User: How does a small binder cover a site where exposed aromatic rings and methionines lie among lysines, so that it must bury greasy surface and accommodate positive charge at once? The target is an MmcQ-like protein.

Target sequence: MNLETYYEYCLSKKGASEHFPFDEDTLVFKVGGKMFALSSLLQWEKNEPSVNLKCDPERAQELRAEYDDIKPGFHMSKVHWNTIALNGSLSNTLIKELIDHSYELVFKSLTKKIQNEIIELEN

Starting minibinder: LKGLEEKLKEMEELASQAEKNPAAVERLKKVIREFVALLKEHEDDEDDEKYPYYGYQQKKLYPRFERVLGKKDTKALFPGQ

Modelled complex:
């Protein structure tokens, strides 16, 4: 998966926006003020792209056991987050599905008020 | 927490001191270990930005740590990051 595909897919999620909350290098996508995808632009430039995605804890363990390209979250809760290599053997379909999974988990963690505000955005 | 911010500032100061005075190296290593341990206690806090914030702030200091400690010793202080 290339940077343009990753960027456009994350922004396609309803209510998604880009941020740099930690430094000038770490691109973060948020929904309702909460993070669902984080990536280092420098690592993209070095052809070593990875993304941090939130994941159900049981599923996260299963994914790490199945795929060498999936590791415990870098600088994130290792119970709730994976780091996913994007330059390896993982298909774009799987990467997009894992982005969707992260977005859904984060969206469901928002207050009902914020969820309703996002649902009501023009689409 | 307040303790994380204080240790982050102390690590930055000690790294600068260690460039001129090797005696600061052991104190720097001690404060790094304390910071890593304290940060680990906050891995699952409800505020999902605080843990990564301090992780990324310490990452900014990594080149300084490598200059005064060497790459091998620096890597050993930050296992599983």
């Amino acid at each position: 998966m290339n940077l343009e595909t990753y960027y456009e897919y994350c922004l396609s999620k309803k209510g998604a926006s880009e941020h740099f909350p930690f430094d000038e290098d770490t691109l973060v996508f948020k929904v309702g003020g909460k993070m669902f995808a984080l990536s280092s632009l420098l690592q993209w430039e070095k052809n070593e792209p990875s993304v941090n995605l939130k994941c159900d804890p049981e599923r996260a363990q299963e994914l790490r056991a199945e795929y060498d390209d999936i590791k415990p979250g870098f600088h994130m809760s290792k119970v709730h987050w994976n780091t996913i290599a994007l330059n390896g053997s993982l298909s774009n379909t799987l990467i997009k599905e894992l982005i969707d999974h992260s977005y859904e988990l984060v969206f469901k963690s928002l207050t009902k008020k914020i969820q309703n505000e996002i649902i009501e955005l023009e689409n | 927490l307040k303790g994380l911010e204080e240790k982050l500032k102390e690590m930055e100061e000690l790294a600068s001191q260690a460039e001129k005075n090797p005696a600061a190296v052991e104190r720097l290593k001690k404060v790094i270990r304390e910071f890593v341990a304290l940060l680990k206690e906050h891995e699952d806090d409800e505020d999902d930005e605080k843990y990564p914030y301090y992780g990324y702030q310490q990452k900014k200091l990594y080149p300084r740590f490598e200059r005064v400690l060497g790459k091998k010793d620096t890597k050993a202080l930050f296992p599983g990051q």

Model: The binder lays helix 3 across the target's F22, H75 and M76, while acidic side chains in and just before that helix meet polar groups nearby. All structures and binding outcomes here are computed predictions, not measurements. Each mutant is compared with the template, meaning the best design so far.

User: What does E43->T do to the binder's affinity?

Model: It lowers predicted affinity. E43, in helix 2, rests against target S77 and hydrogen-bonds to the backbone of target K78. Threonine may be too short to do the same, though the mutant cannot be placed reliably.

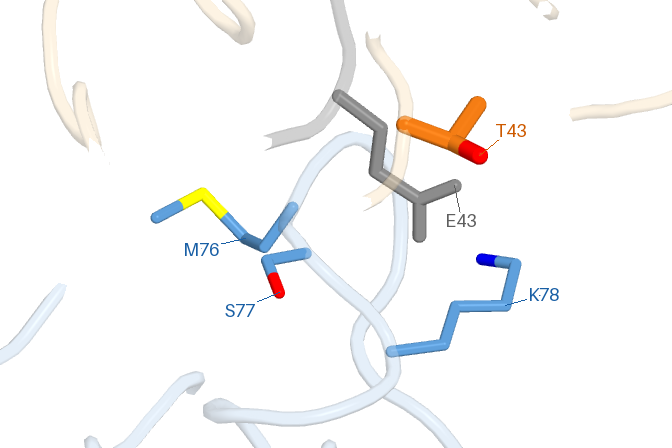
E43->T near target M76, S77 and K78, with the old side chain gray, the new one orange and target residues blue. Here and below, any dashes link polar atoms that lie close in one sampled model; the text follows the consensus of the predictions, so the two can differ.

User: Does G55->H make a stronger binder, a weaker one, or no change?

Model: A stronger one, by prediction, and it becomes the template. The helix 3 glycine only grazes target H75, whereas histidine lies against that ring and hydrogen-bonds to it, probably filling unused space. Binder D48 also gains a salt bridge to target K54.

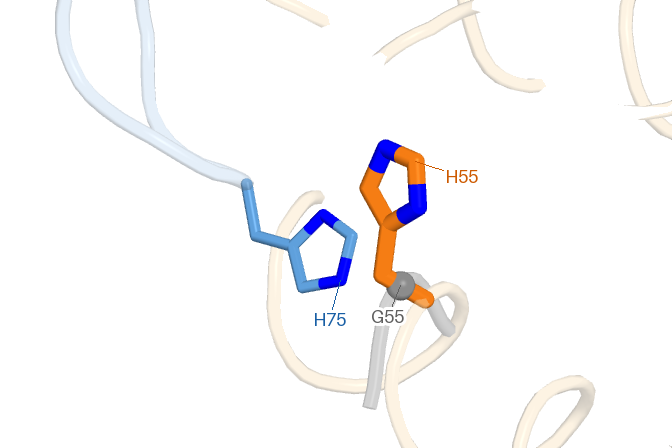
G55->H beside target H75.

User: Is binding preserved with G80->D?

Model: Yes, predicted binding is essentially unchanged, so the template stays. Unlike the loop glycine, aspartate engages the target, pairing with K78 and hydrogen-bonding to the H75 backbone. Losses may offset this: binder D48 parts from target K54, and binder Q81 from target F74.

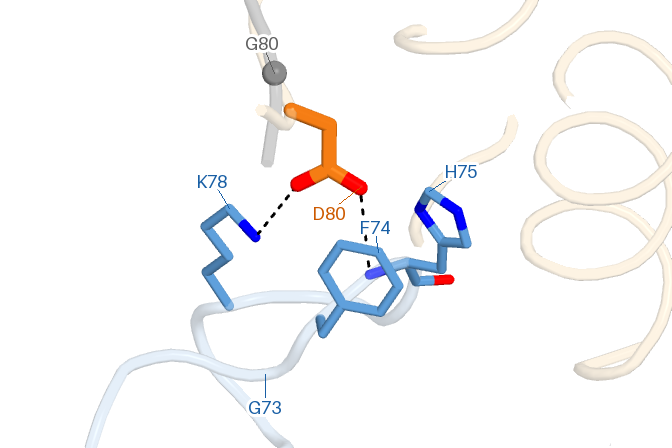
G80->D with target G73, F74, H75 and K78.

User: Would E49->D be expected to raise or lower binding?

Model: Lower it, and by a lot in the prediction. From helix 3, E49 touches the target's F22 and M35 and forms a salt bridge with its K30. The mutant has no dependable modelled arrangement, but aspartate keeps the charge while losing a methylene, which suggests that reach matters.

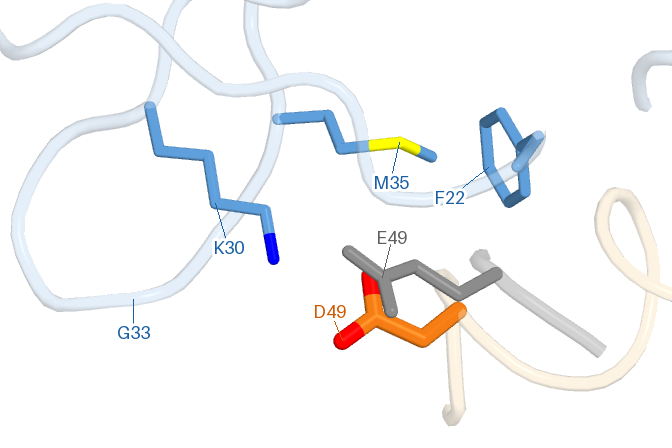
E49->D with target F22, K30 and M35.

User: Is P52->L worth pursuing?

Model: No, it is predicted to bind worse. This helix 3 proline nestles against target F22 and M76. Leucine is also nonpolar but may be too bulky there, although the mutant's placement is too uncertain to confirm it.

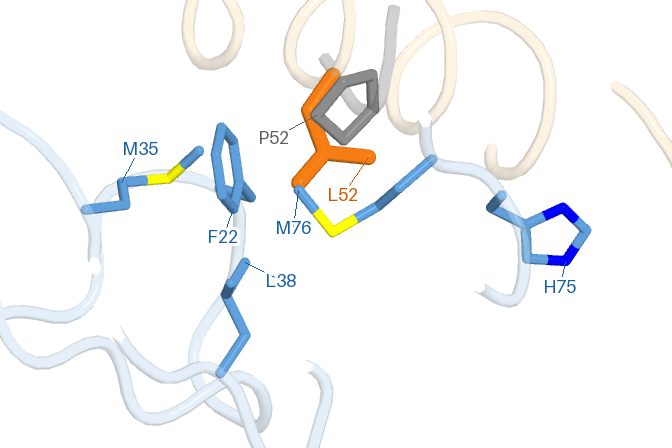
P52->L among target F22, L38, H75 and M76.

User: How does D44->V affect affinity?

Model: Computed affinity drops sharply. D44, in the loop before helix 3, hydrogen-bonds to target S77 and touches target V79. Valine's side chain cannot make that bond, a plausible cause, though no trustworthy structure emerges for the mutant.

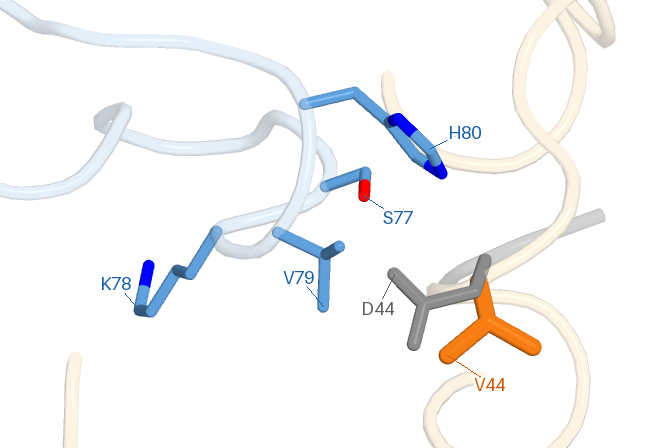
D44->V near target S77, K78, V79 and H80.

User: Where does D44->R fall: stronger, weaker or unchanged?

Model: Weaker, in the prediction. Arginine still touches target V79 but loses the bond to S77. Binder E43 trades its usual contacts for a backbone bond to target S77, and binder E46 and D47 replace D48 at target K54. This rearrangement apparently fails to compensate.

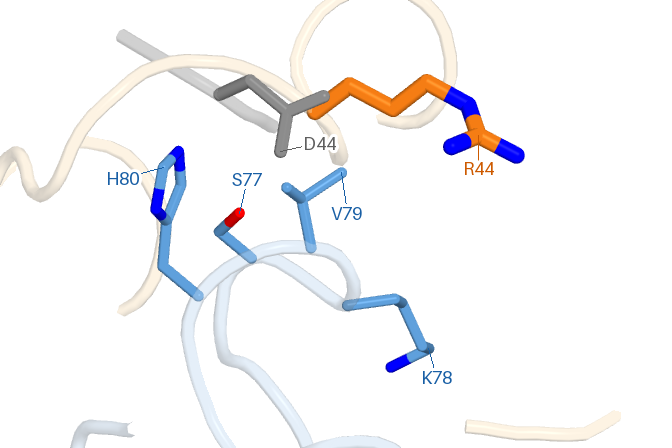
D44->R near target S77, K78, V79 and H80.

User: Does binding hold up with E43->F?

Model: No, predicted binding is greatly reduced, and how the mutant sits is unclear. Phenylalanine cannot reproduce glutamate's hydrogen bond to the target K78 backbone. Taken with threonine, this suggests the position needs both length and a polar tip.

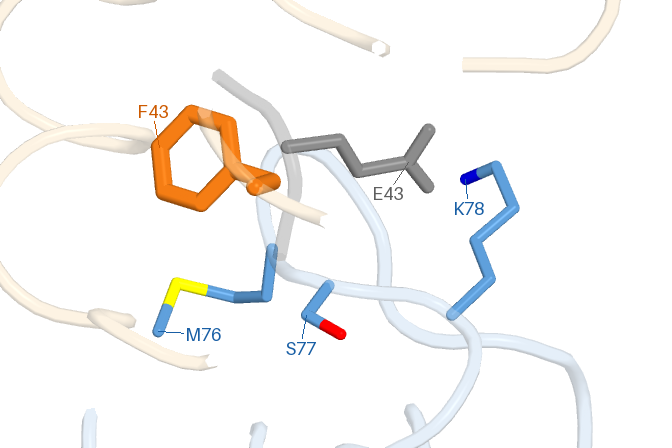
E43->F beside target M76, S77 and K78.

User: Should K59->Q raise or lower binding?

Model: Raise it, the predictions say, and the swap joins the template. The helix 3 lysine has no lasting partner, while glutamine hydrogen-bonds to target H75. Shedding positive charge near a lysine-bearing site may help too. The gain comes despite binder D48 losing its bridge to target K54.

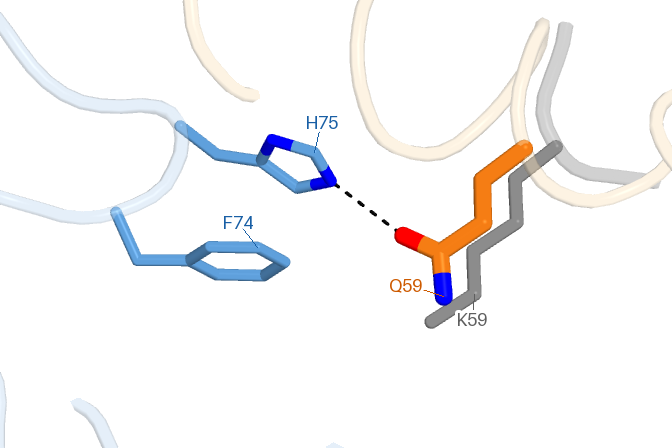
K59->Q with target F74 and H75.

User: Is D48->E worth taking further?

Model: Yes, it is modelled to bind better and is carried forward. D48, in helix 3, only brushes the target's M35, K54, M76 and W81. Glutamate forms a salt bridge with that K54 and a hydrogen bond with W81, so the extra methylene seems to bring both within range.

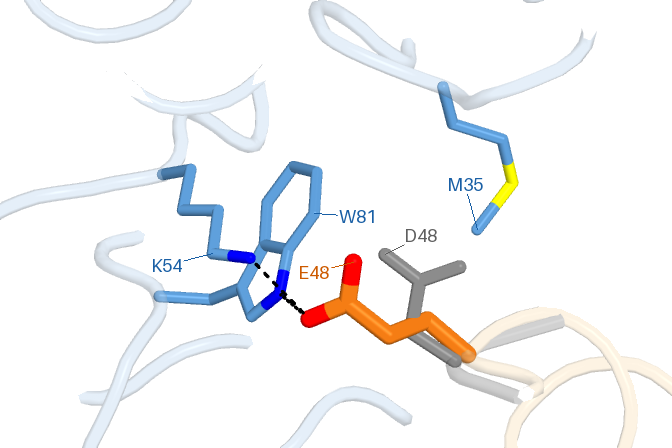
D48->E with target M35, K54 and W81.

User: What happens to affinity with P52->F?

Model: Predicted affinity falls. The ring keeps proline's contacts with target F22 and M76 and adds T26, L38 and H75. Binder H55 and Y56 gain contacts too, but binder Q57 and Q59 lose hydrogen bonds to the target's F22 backbone and H75, respectively. The bulk may shift the helix, so touching more need not mean fitting better.

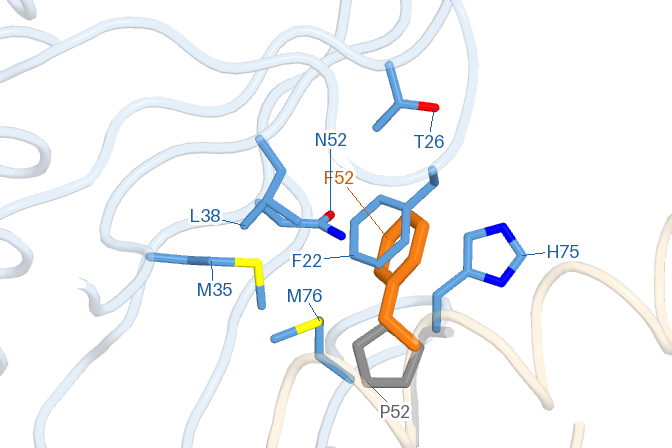
P52->F among target F22, T26, L38, H75 and M76.

User: Would you class S16->D as stronger, weaker or no change?

Model: No change in computed binding, so the template keeps serine. The position lies in helix 1, away from the interface, and neither side chain engages the target.

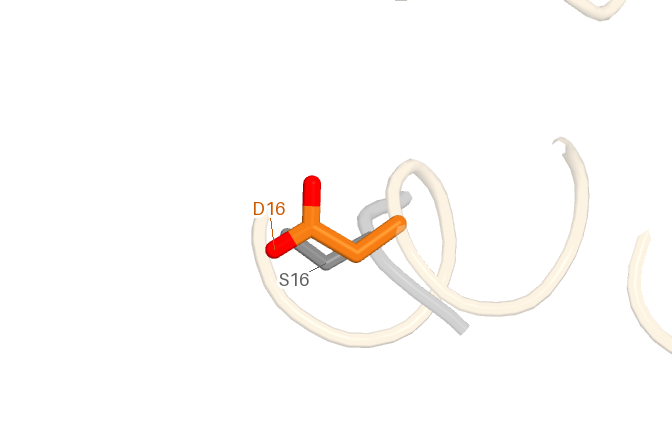
S16->D, with no target residue close enough to draw.

User: Does the H55->R mutant retain binding?

Model: Yes, at about the same predicted level, and histidine stays. Arginine likewise lies against target H75 and adds a hydrogen bond that histidine lacks in the current template. Covering that ring, which glycine hardly does, may be what counts.

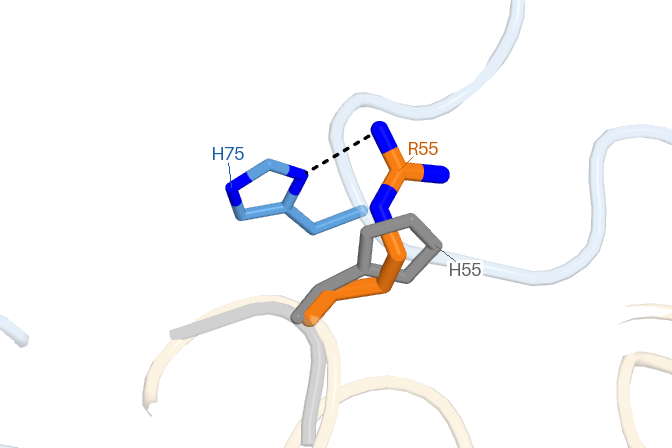
H55->R beside target H75.

User: Is Y53->F likely to move binding up or down?

Model: Down, by prediction. Either ring in this helix 3 position contacts target F22, so the local contacts do not explain it. Elsewhere, binder E48 loses its hydrogen bond to target W81, which may outweigh the one binder H55 gains to target H75.

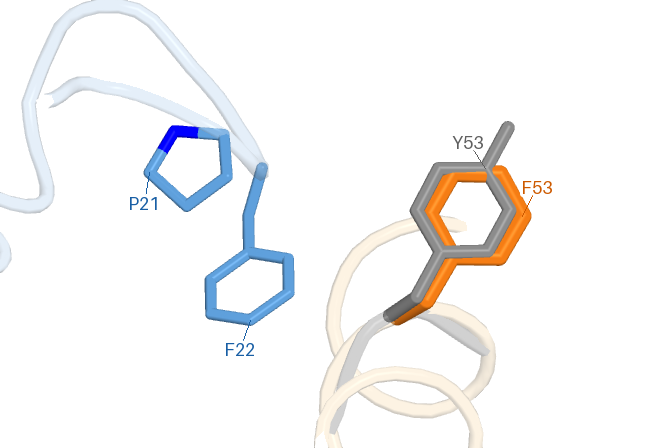
Y53->F near target P21 and F22.

User: Does P52->A merit pursuing?

Model: Yes, it is predicted to bind better and becomes the template. Alanine keeps contact with target F22 but not M76. Binder H55 now touches target F74 and bonds to H75, and binder Y56 reaches target T26, although binder Q57 and Q59 lose their hydrogen bonds. Given leucine and phenylalanine, a small side chain seems to let the helix settle best.

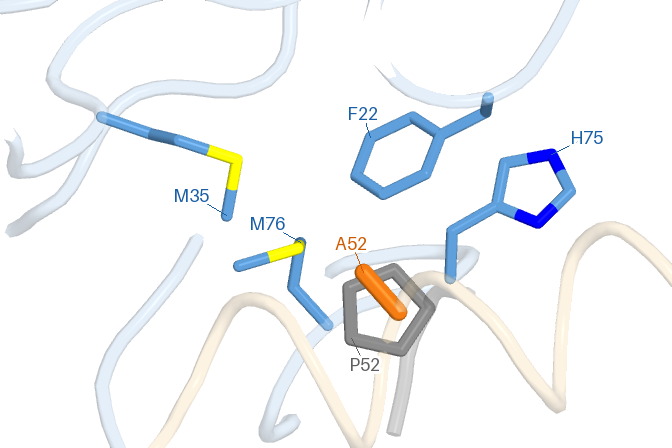
P52->A among target F22, M35, H75 and M76.

User: What does Y51->L do to affinity?

Model: It cuts predicted affinity steeply. The helix 3 tyrosine lies against target H75 and M76, while leucine finds no stable contact. Binder H55 and Q59 both leave target F74, and the hydrogen bond to target H75 passes from H55 to Q59. The broad ring probably helps seat this whole stretch.

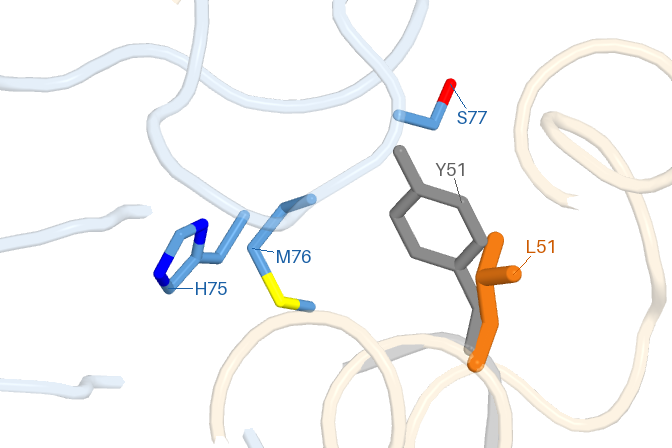
Y51->L near target H75, M76 and S77.

User: Which design comes out best overall?

Model: The one carrying D48->E + P52->A + G55->H + K59->Q. It is predicted to bind far better than the start, with a confidently modelled interface.

Final sequence: LKGLEEKLKEMEELASQAEKNPAAVERLKKVIREFVALLKEHEDDEDEEKYAYYHYQQQKLYPRFERVLGKKDTKALFPGQ

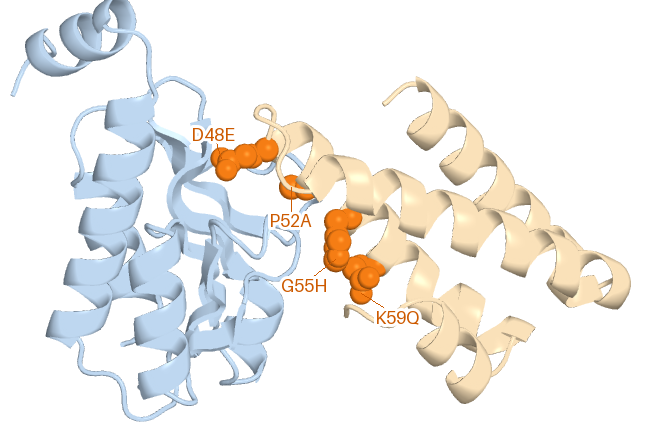
The final complex, with the target pale blue, the binder pale orange and side chains that differ from the start as orange spheres.

User: What does this target want from a binder?

Model: The predictions favor acidic side chains of suitable length. Glutamate at binder position 48 reaches target K54 and W81, and glutamate at 49 reaches target K30, with aspartate doing less well at both. Binder E43 and D44 supply hydrogen bonds to the target's K78 backbone and S77.

Along helix 3, the predictions favor rings around a small residue: binder Y51 on target H75 and M76, and binder Y53 and Y56 on target F22, with alanine at 52, though Y56 itself is never varied. Histidine or arginine at 55 and glutamine at 59 suit the target loop around H75.

They argue against bulk at binder position 52, leucine at 51, removing the hydroxyl at 53, and giving up the acids at 43 and 44. Extra negative charge at 16 or 80 brings no predicted benefit, so where an acid sits appears to matter more than simply adding one.